# Fitting a minibinder to a bacterial cupin

Our target is a bacterial cupin type-2 domain-containing protein, or possibly one domain of it. The site we are looking at is made mostly of strands and loops, with a mixture of hydrophobic and polar residues.

Here is the target: MTKNHFPAAEAETVDAGGGLTRKVGAYNDNLMCVEVSFETGTVAALHSHPHEQITYVVSGRFEFTVGEATYTVGPGDSLYKEPNIVHGATCLEAGVLIDMFTPHREDFL

And here is our starting design, an 86-residue minibinder: GSERYALVKEIAEAAAAGKATRAVELLDELKEKFNLSENQANKVQFAKELAEKWGKLKNPAIRKKAGEQVLAALSSDDPKVRFPVY

Folding the sequences together gives this model.
Amino acid sequence: MTKNHFPAAEAETVDAGGGLTRKVGAYNDNLMCVEVSFETGTVAALHSHPHEQITYVVSGRFEFTVGEATYTVGPGDSLYKEPNIVHGATCLEAGVLIDMFTPHREDFL
Amino acid sequence: GSERYALVKEIAEAAAAGKATRAVELLDELKEKFNLSENQANKVQFAKELAEKWGKLKNPAIRKKAGEQVLAALSSDDPKVRFPVY
């Protein structure tokens, strides 16, 4: 039976440290959506992974590094991150992101 | 103490300069010279992996951000201060 509904009340909030928490939303083997909350000043370290990723800004303001460039982004903006590109972020004003991955981030489960 | 901090600062400077091989050598020296906790050793291992990936980056401003992250993480014994990722 395919699971189609992932209630927010059932999702575990994971403290990733440094003012960053995440909460896994809907997923299957091929897609995953993750809510990520940042406190002002939080720095998500530069890193990379083989998963393709889109980041959508729900609220707040962020400076993102994606590869060799930086972008200041706010609500409604989105970023595409190809496989293995180095990326990270600084939270300028506390807010929420939705990260979408393909394939799913098995390390979050 | 002050010897450890000086080494940590040198590591961060090497990372910011894009000197990945030098940064890794210094991280190994930090591990050899000091009795690191498990948390500190994990931060060292993460910094080594990150330094290798930074060898592909040419933008000095982005390398500078990486050096700042290395310095902040390695200058603290707080287990909540680490390289969070998302």

Every structure and outcome here is a computed view of the interface, and none is a laboratory measurement. Substitutions are always in the binder, and each candidate is built on the best design so far.

## Helix 4 and the C-terminal tail

We begin with I62E+Y86H, in helix 4 and at the tip of the tail. The starting design cannot be placed reliably on the target, so none of its residues has contacts we can name. Judged against it, this pair confers diminished predicted binding. The candidate's placement is also uncertain, and we cannot separate the two substitutions.

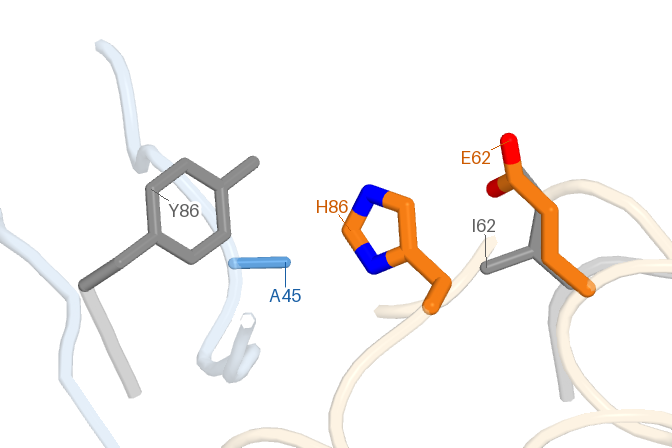
I62E+Y86H near target A45, with the old binder laid onto the new pose, old side chains in gray, new ones in orange and target residues in blue. In every panel, a dashed line is a polar contact in that particular model; the discussion ignores those that don't recur across predictions.

P84I replaces a rigid tail proline with a branched hydrophobic residue. When evaluated, it hurts predicted binding. There is still no dependable arrangement to tell us why.

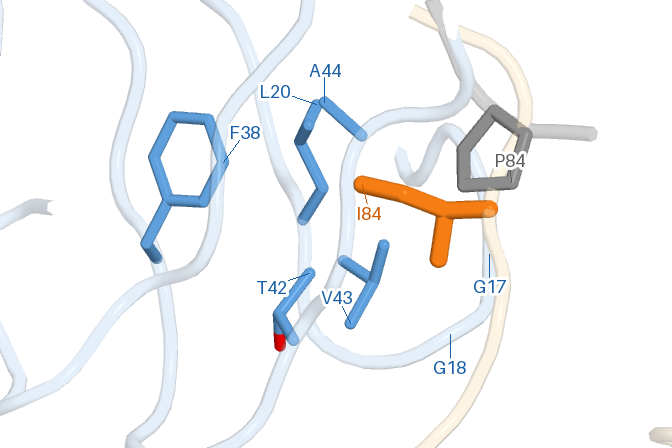
P84I with target G17, G18, L20 and F38.

Q69R+F83L adds a positive charge to helix 4 and removes an aromatic ring from the tail. In the model, this renders the binder less sticky. Its position remains unresolved, and either substitution could be responsible.

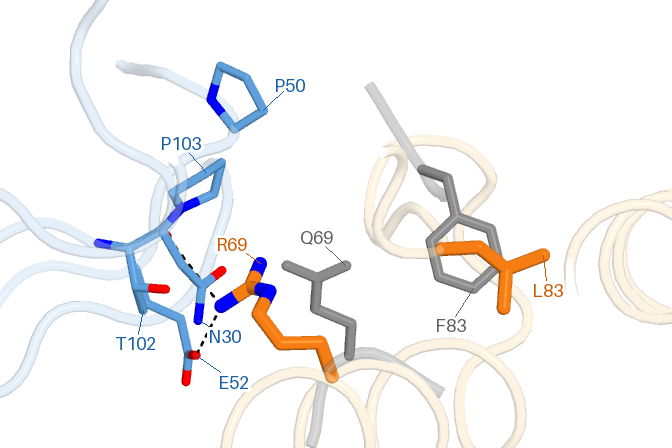
Q69R+F83L near target N30, P50 and E52, with the old binder laid onto the new pose.

Now take I62Q, which puts a polar amide in place of a hydrocarbon on helix 4. Its predicted affinity is lower than that of the start. Losing hydrophobic character may matter, though we have no trustworthy contacts to check.

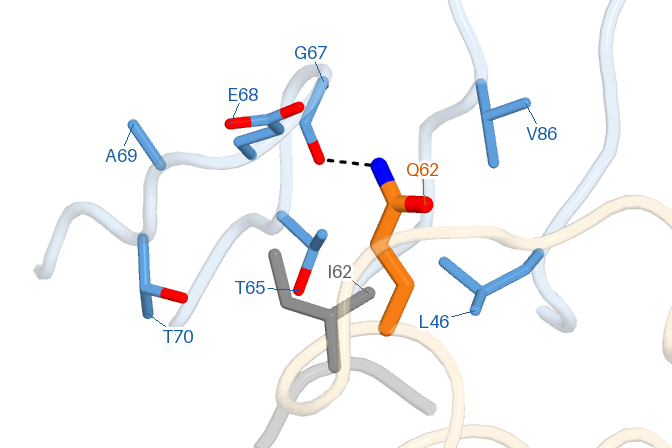
I62Q with target T65, E68, A69 and T70.

Y86I trades the terminal tyrosine for a smaller aliphatic residue. The computed strength of binding stays about the same, so we keep the starting design. We do get a definite placement: I86 rests against target L20, F38, A44 and F64, and its backbone hydrogen-bonds to target H47 and H87. That patch apparently accepts a hydrophobic side chain, without any overall gain here.

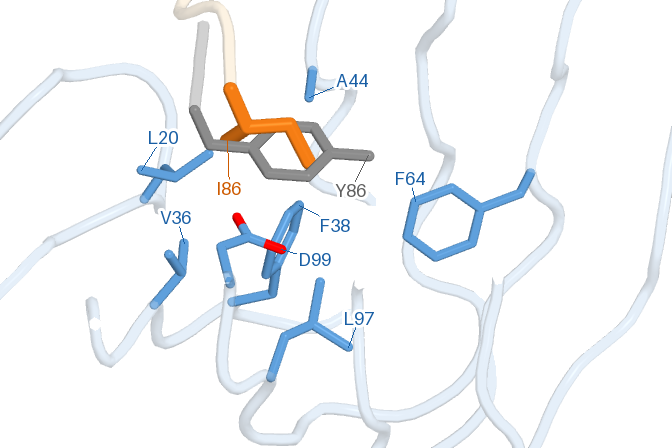
Y86I among target L20, F38, A44 and F64.

Next door, V85G removes a tail side chain altogether. Compared with the start, it confers weaker predicted binding. The placement is uncertain, so a more flexible tail is only a possible explanation.

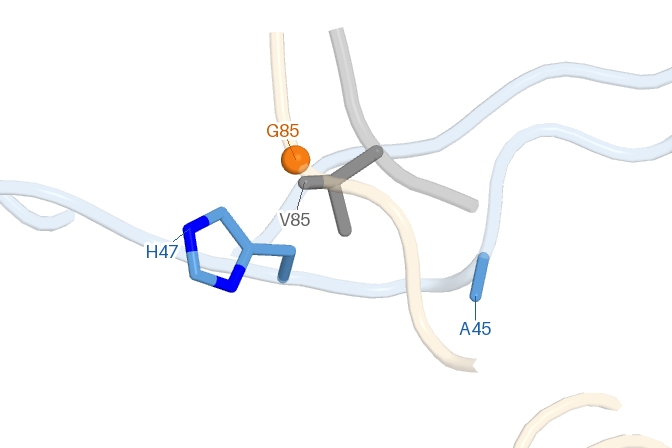
V85G with target A45 and H47.

## Helix 3, its adjoining loop and the tail

K53P+P84I revisits the tail isoleucine while replacing a helix 3 lysine with proline. Evaluated together, they help predicted binding greatly, and this becomes the best design so far.

The binder now has a well-defined position. I84 lies against target G17, G18 and L20 and shares a backbone hydrogen bond with target A45. Isoleucine has a backbone NH that proline lacks, which may favor this pairing. P53 only grazes target S48 and V86. Since P84I alone is unfavorable, K53P makes the difference on that background, perhaps by reshaping helix 3 or removing an awkward lysine. We do not know what it would do without I84.

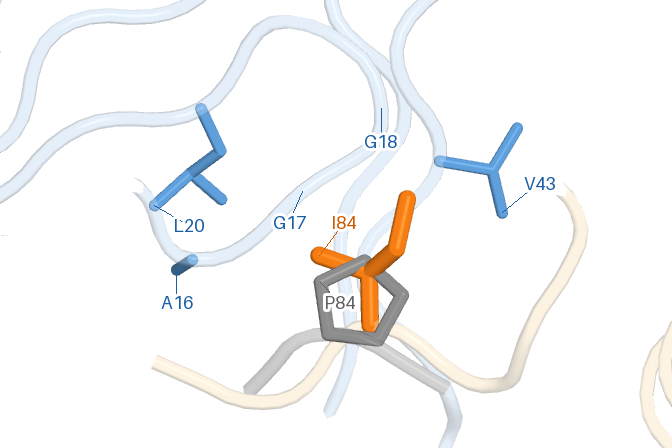
P84I with target A16, G17, G18 and L20.

Carrying both forward, we try Q69R+Y86F. Binder Q69 touches target V43 and A45 and hydrogen-bonds to the backbone of target L46, while Y86 nestles among target L20, V36, F38, A44 and D99. The pair renders the binder far less sticky in the prediction, and its placement becomes uncertain. Arginine may fit poorly, the tyrosine hydroxyl may be missed, or both.

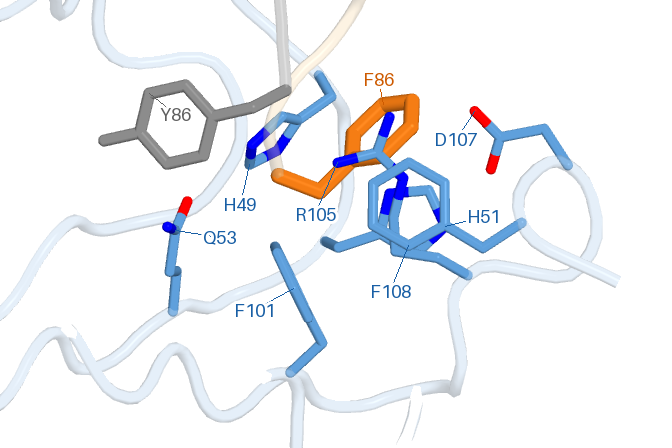
Y86F near target H49, H51, Q53 and F108, with the variant laid onto the earlier design's pose.

L57S changes a leucine in the loop after helix 3 that leans on target V86. The candidate's predicted affinity is much lower than that of the best design so far. No reliable complex emerges, plausibly because a small polar serine cannot replace that hydrophobic contact.

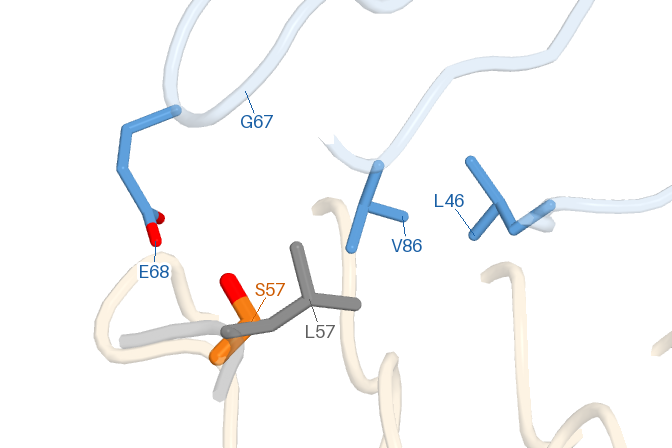
L57S near target L46, E68 and V86, with the variant laid onto the earlier design's pose.

## The face of helix 4 and the base of the tail

K65E+F83I alters a lysine that forms a salt bridge with target E63 and a phenylalanine that covers target A45. The computed strength of binding shrinks sharply, and the binder has no settled position. Facing one glutamate with another should be repulsive, but the lost ring may also contribute.

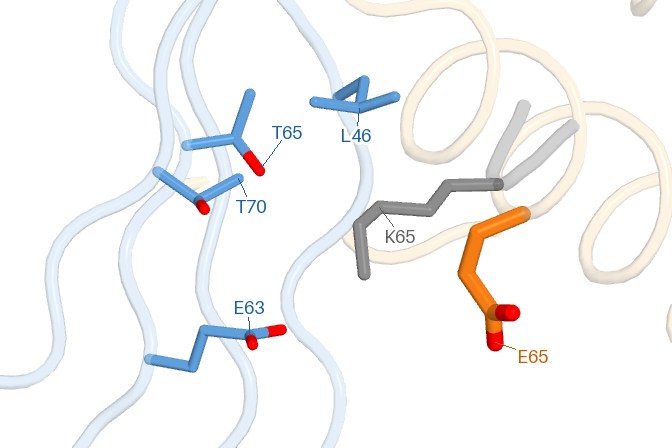
K65E near target E63, T65 and T70, with the variant laid onto the earlier design's pose.

I62Y+R82F introduces two aromatic rings. I62 sits against target T65, E68, A69 and T70, and R82 hydrogen-bonds to the backbone of target A16. Judged against the best design so far, the pair confers greatly diminished predicted binding. With no dependable placement, we can only suggest crowding at 62, or phenylalanine's inability to make a side-chain hydrogen bond at 82.

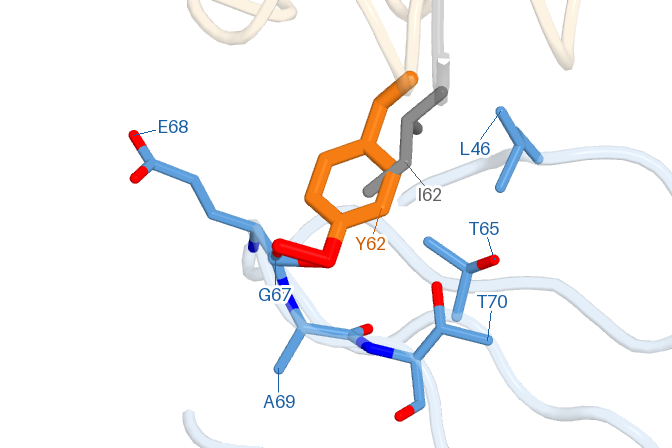
I62Y with target T65, E68, A69 and T70.

What about I62V, which takes just one carbon from that same isoleucine? On evaluation, it hurts predicted binding severely. V62 still reaches target T65 and E68, but no longer A69 or T70, and binder W54 loses its packing against target L46. Isoleucine's full length seems to help seat both helices.

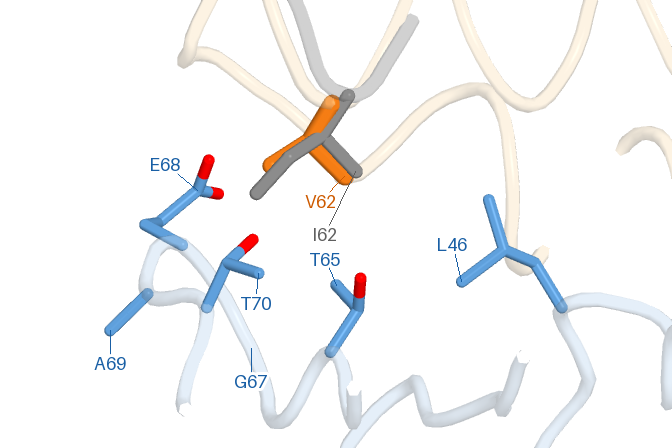
I62V with target L46, T65, E68, A69 and T70.

R82Y changes only the arginine that bonds to target A16. It leaves the modelled binder much less sticky. The tyrosine merely brushes target V43, and the hydrogen bond is gone. Binder K80 gains a contact with target G18, but W54 and F83 lose their packing on target L46 and A45, respectively. The arginine may therefore help hold the tail in register.

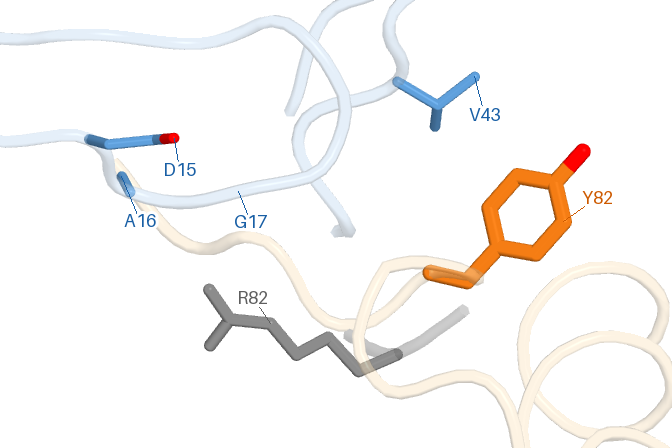
R82Y with target D15, A16, G17 and V43.

## Helices 3 and 4 and the loop between them

W54Y swaps aromatics on helix 3, where tryptophan lies against target L46 and hydrogen-bonds to its backbone. Predicted affinity comes out lower. Tyrosine keeps both interactions, so the local contacts do not explain the drop. Binder I62 does lose touch with target T70, suggesting a shift in seating.

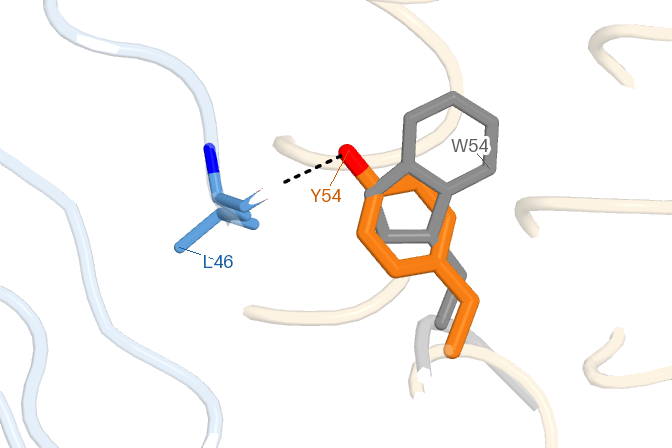
W54Y beside target L46.

K56R exchanges one positive residue for another on helix 3, where the lysine makes only glancing contact with target E68. The predicted strength of binding grows greatly, and we carry this forward as the best design so far.

R56 hydrogen-bonds to target S48 and to the backbone of target N84. Binder P53 now settles against target H47 and V86, and Q69 against target L46. The charge is unchanged, so the likely advantage is arginine's reach and its several hydrogen-bond donors, which may draw neighboring surfaces together.

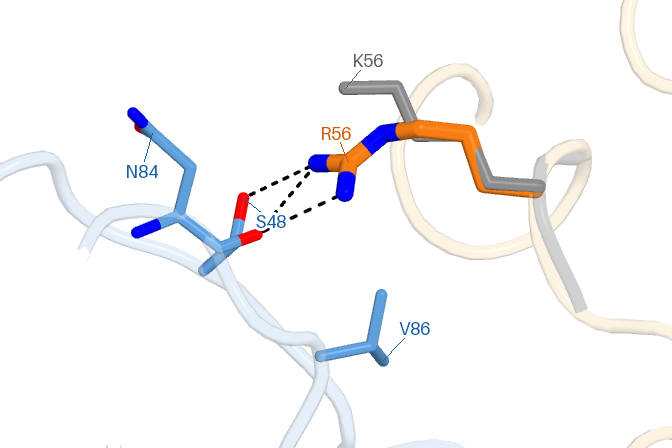
K56R with target S48, N84 and V86.

K58I+K65N replaces two lysines: K58 in the loop, whose backbone bonds to target E68, and K65, the partner of target E63. Against our new reference, it confers much weaker predicted binding. I58 keeps the backbone bond and adds packing against E68, but N65 hardly reaches target L46 and makes no salt bridge. Binder Y86 gains contacts with target H47, F64 and L97, while P53 parts from target V86 and I62 from target T70. The missing salt bridge is a plausible cause, though the pair does not isolate it.

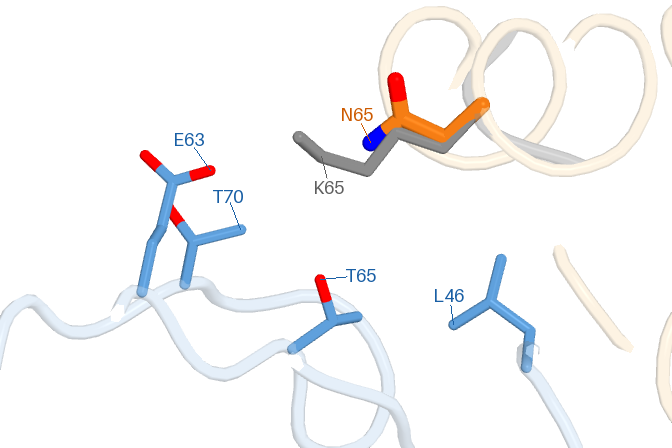
K65N with target L46, E63, T65 and T70.

L50S replaces a helix 3 leucine that rests on target H47. In the computed evaluation, it hurts binding badly. Serine hydrogen-bonds to the backbone of target L46, while binder W54 and Q69 both lose their bonds to that backbone, and Q69 also leaves target A45. New contacts appear, including a bond from Q69 to target T90, but apparently cannot make up for the lost leucine packing and the rearranged network.

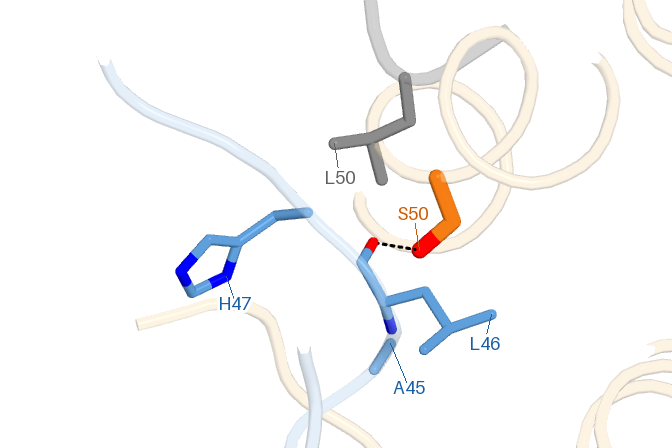
L50S with target A45, L46 and H47.

L57K+Y86Q changes both the loop leucine touching target V86 and the terminal tyrosine in the patch around target L20 and F38. It renders the binder far less sticky in the model, with no clear placement. Both substitutions bring polar groups to largely hydrophobic surfaces, so either could be costly.

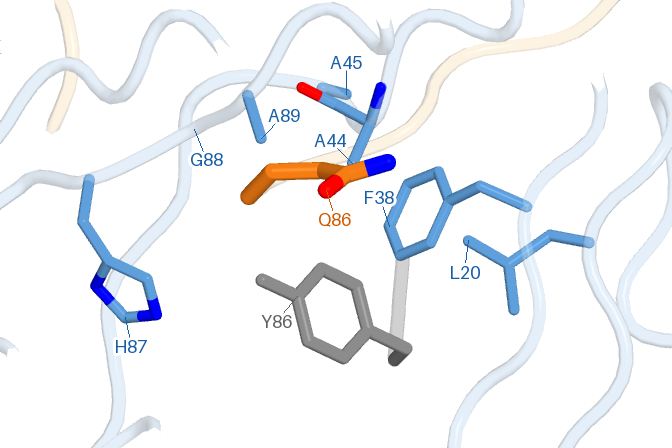
Y86Q near target L20, F38 and A44, with the variant laid onto the earlier design's pose.

K65H changes only the lysine paired with target E63. Its predicted affinity is far below that of the best design so far, and the complex is no longer reliably defined. Histidine is shorter and mostly uncharged at neutral pH, so it probably cannot sustain the salt bridge. That reading also fits the candidates carrying glutamate or asparagine here.

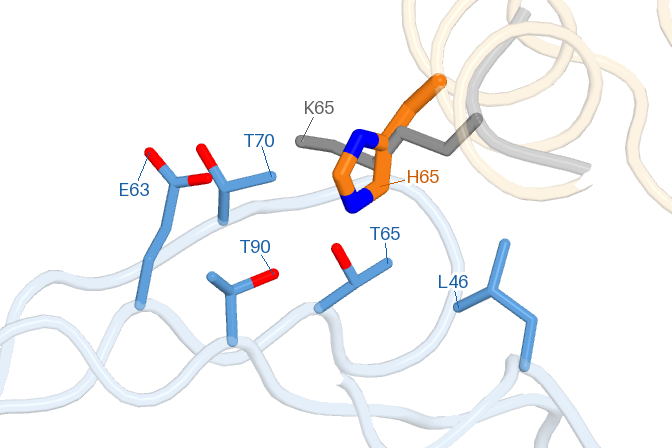
K65H near target E63, T65 and T70, with the variant laid onto the earlier design's pose.

## The whole interface

Our best design overall carries K53P+K56R+P84I and is predicted to bind far better than the start.

Here is its sequence: GSERYALVKEIAEAAAAGKATRAVELLDELKEKFNLSENQANKVQFAKELAEPWGRLKNPAIRKKAGEQVLAALSSDDPKVRFIVY

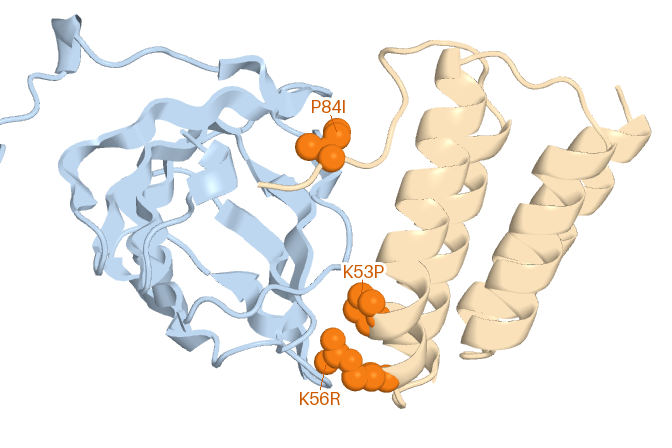
The whole final complex, with the target in pale blue, the binder in pale orange and the side chains from K53P+K56R+P84I as orange spheres.

So what does this target want? Around binder helix 3, the predictions favor leucine at 50 against target H47, tryptophan at 54 against target L46, and leucine at 57 against target V86. They favor arginine at 56, bonding to target S48 and N84, and proline at 53 in combination with isoleucine at 84.

On helix 4, they favor a full-length isoleucine at 62 and a long, positive lysine at 65 opposite target E63. Glutamine at 69 bonds to the target backbone, although its contribution is never isolated.

In the tail, they favor arginine at 82 for the backbone of target A16. Binder F83, I84, V85 and Y86 supply hydrophobic surface, with the tyrosine reaching the patch around target L20 and F38, though the evidence for each exact side chain is less direct.

The predictions argue against serine at 50 or 57, a shorter or polar residue at 62, tyrosine at 54 or 82, and loss of the positive charge at 65. Even among chemically similar residues, they favor the one whose length and hydrogen-bonding groups match the target surface in front of it.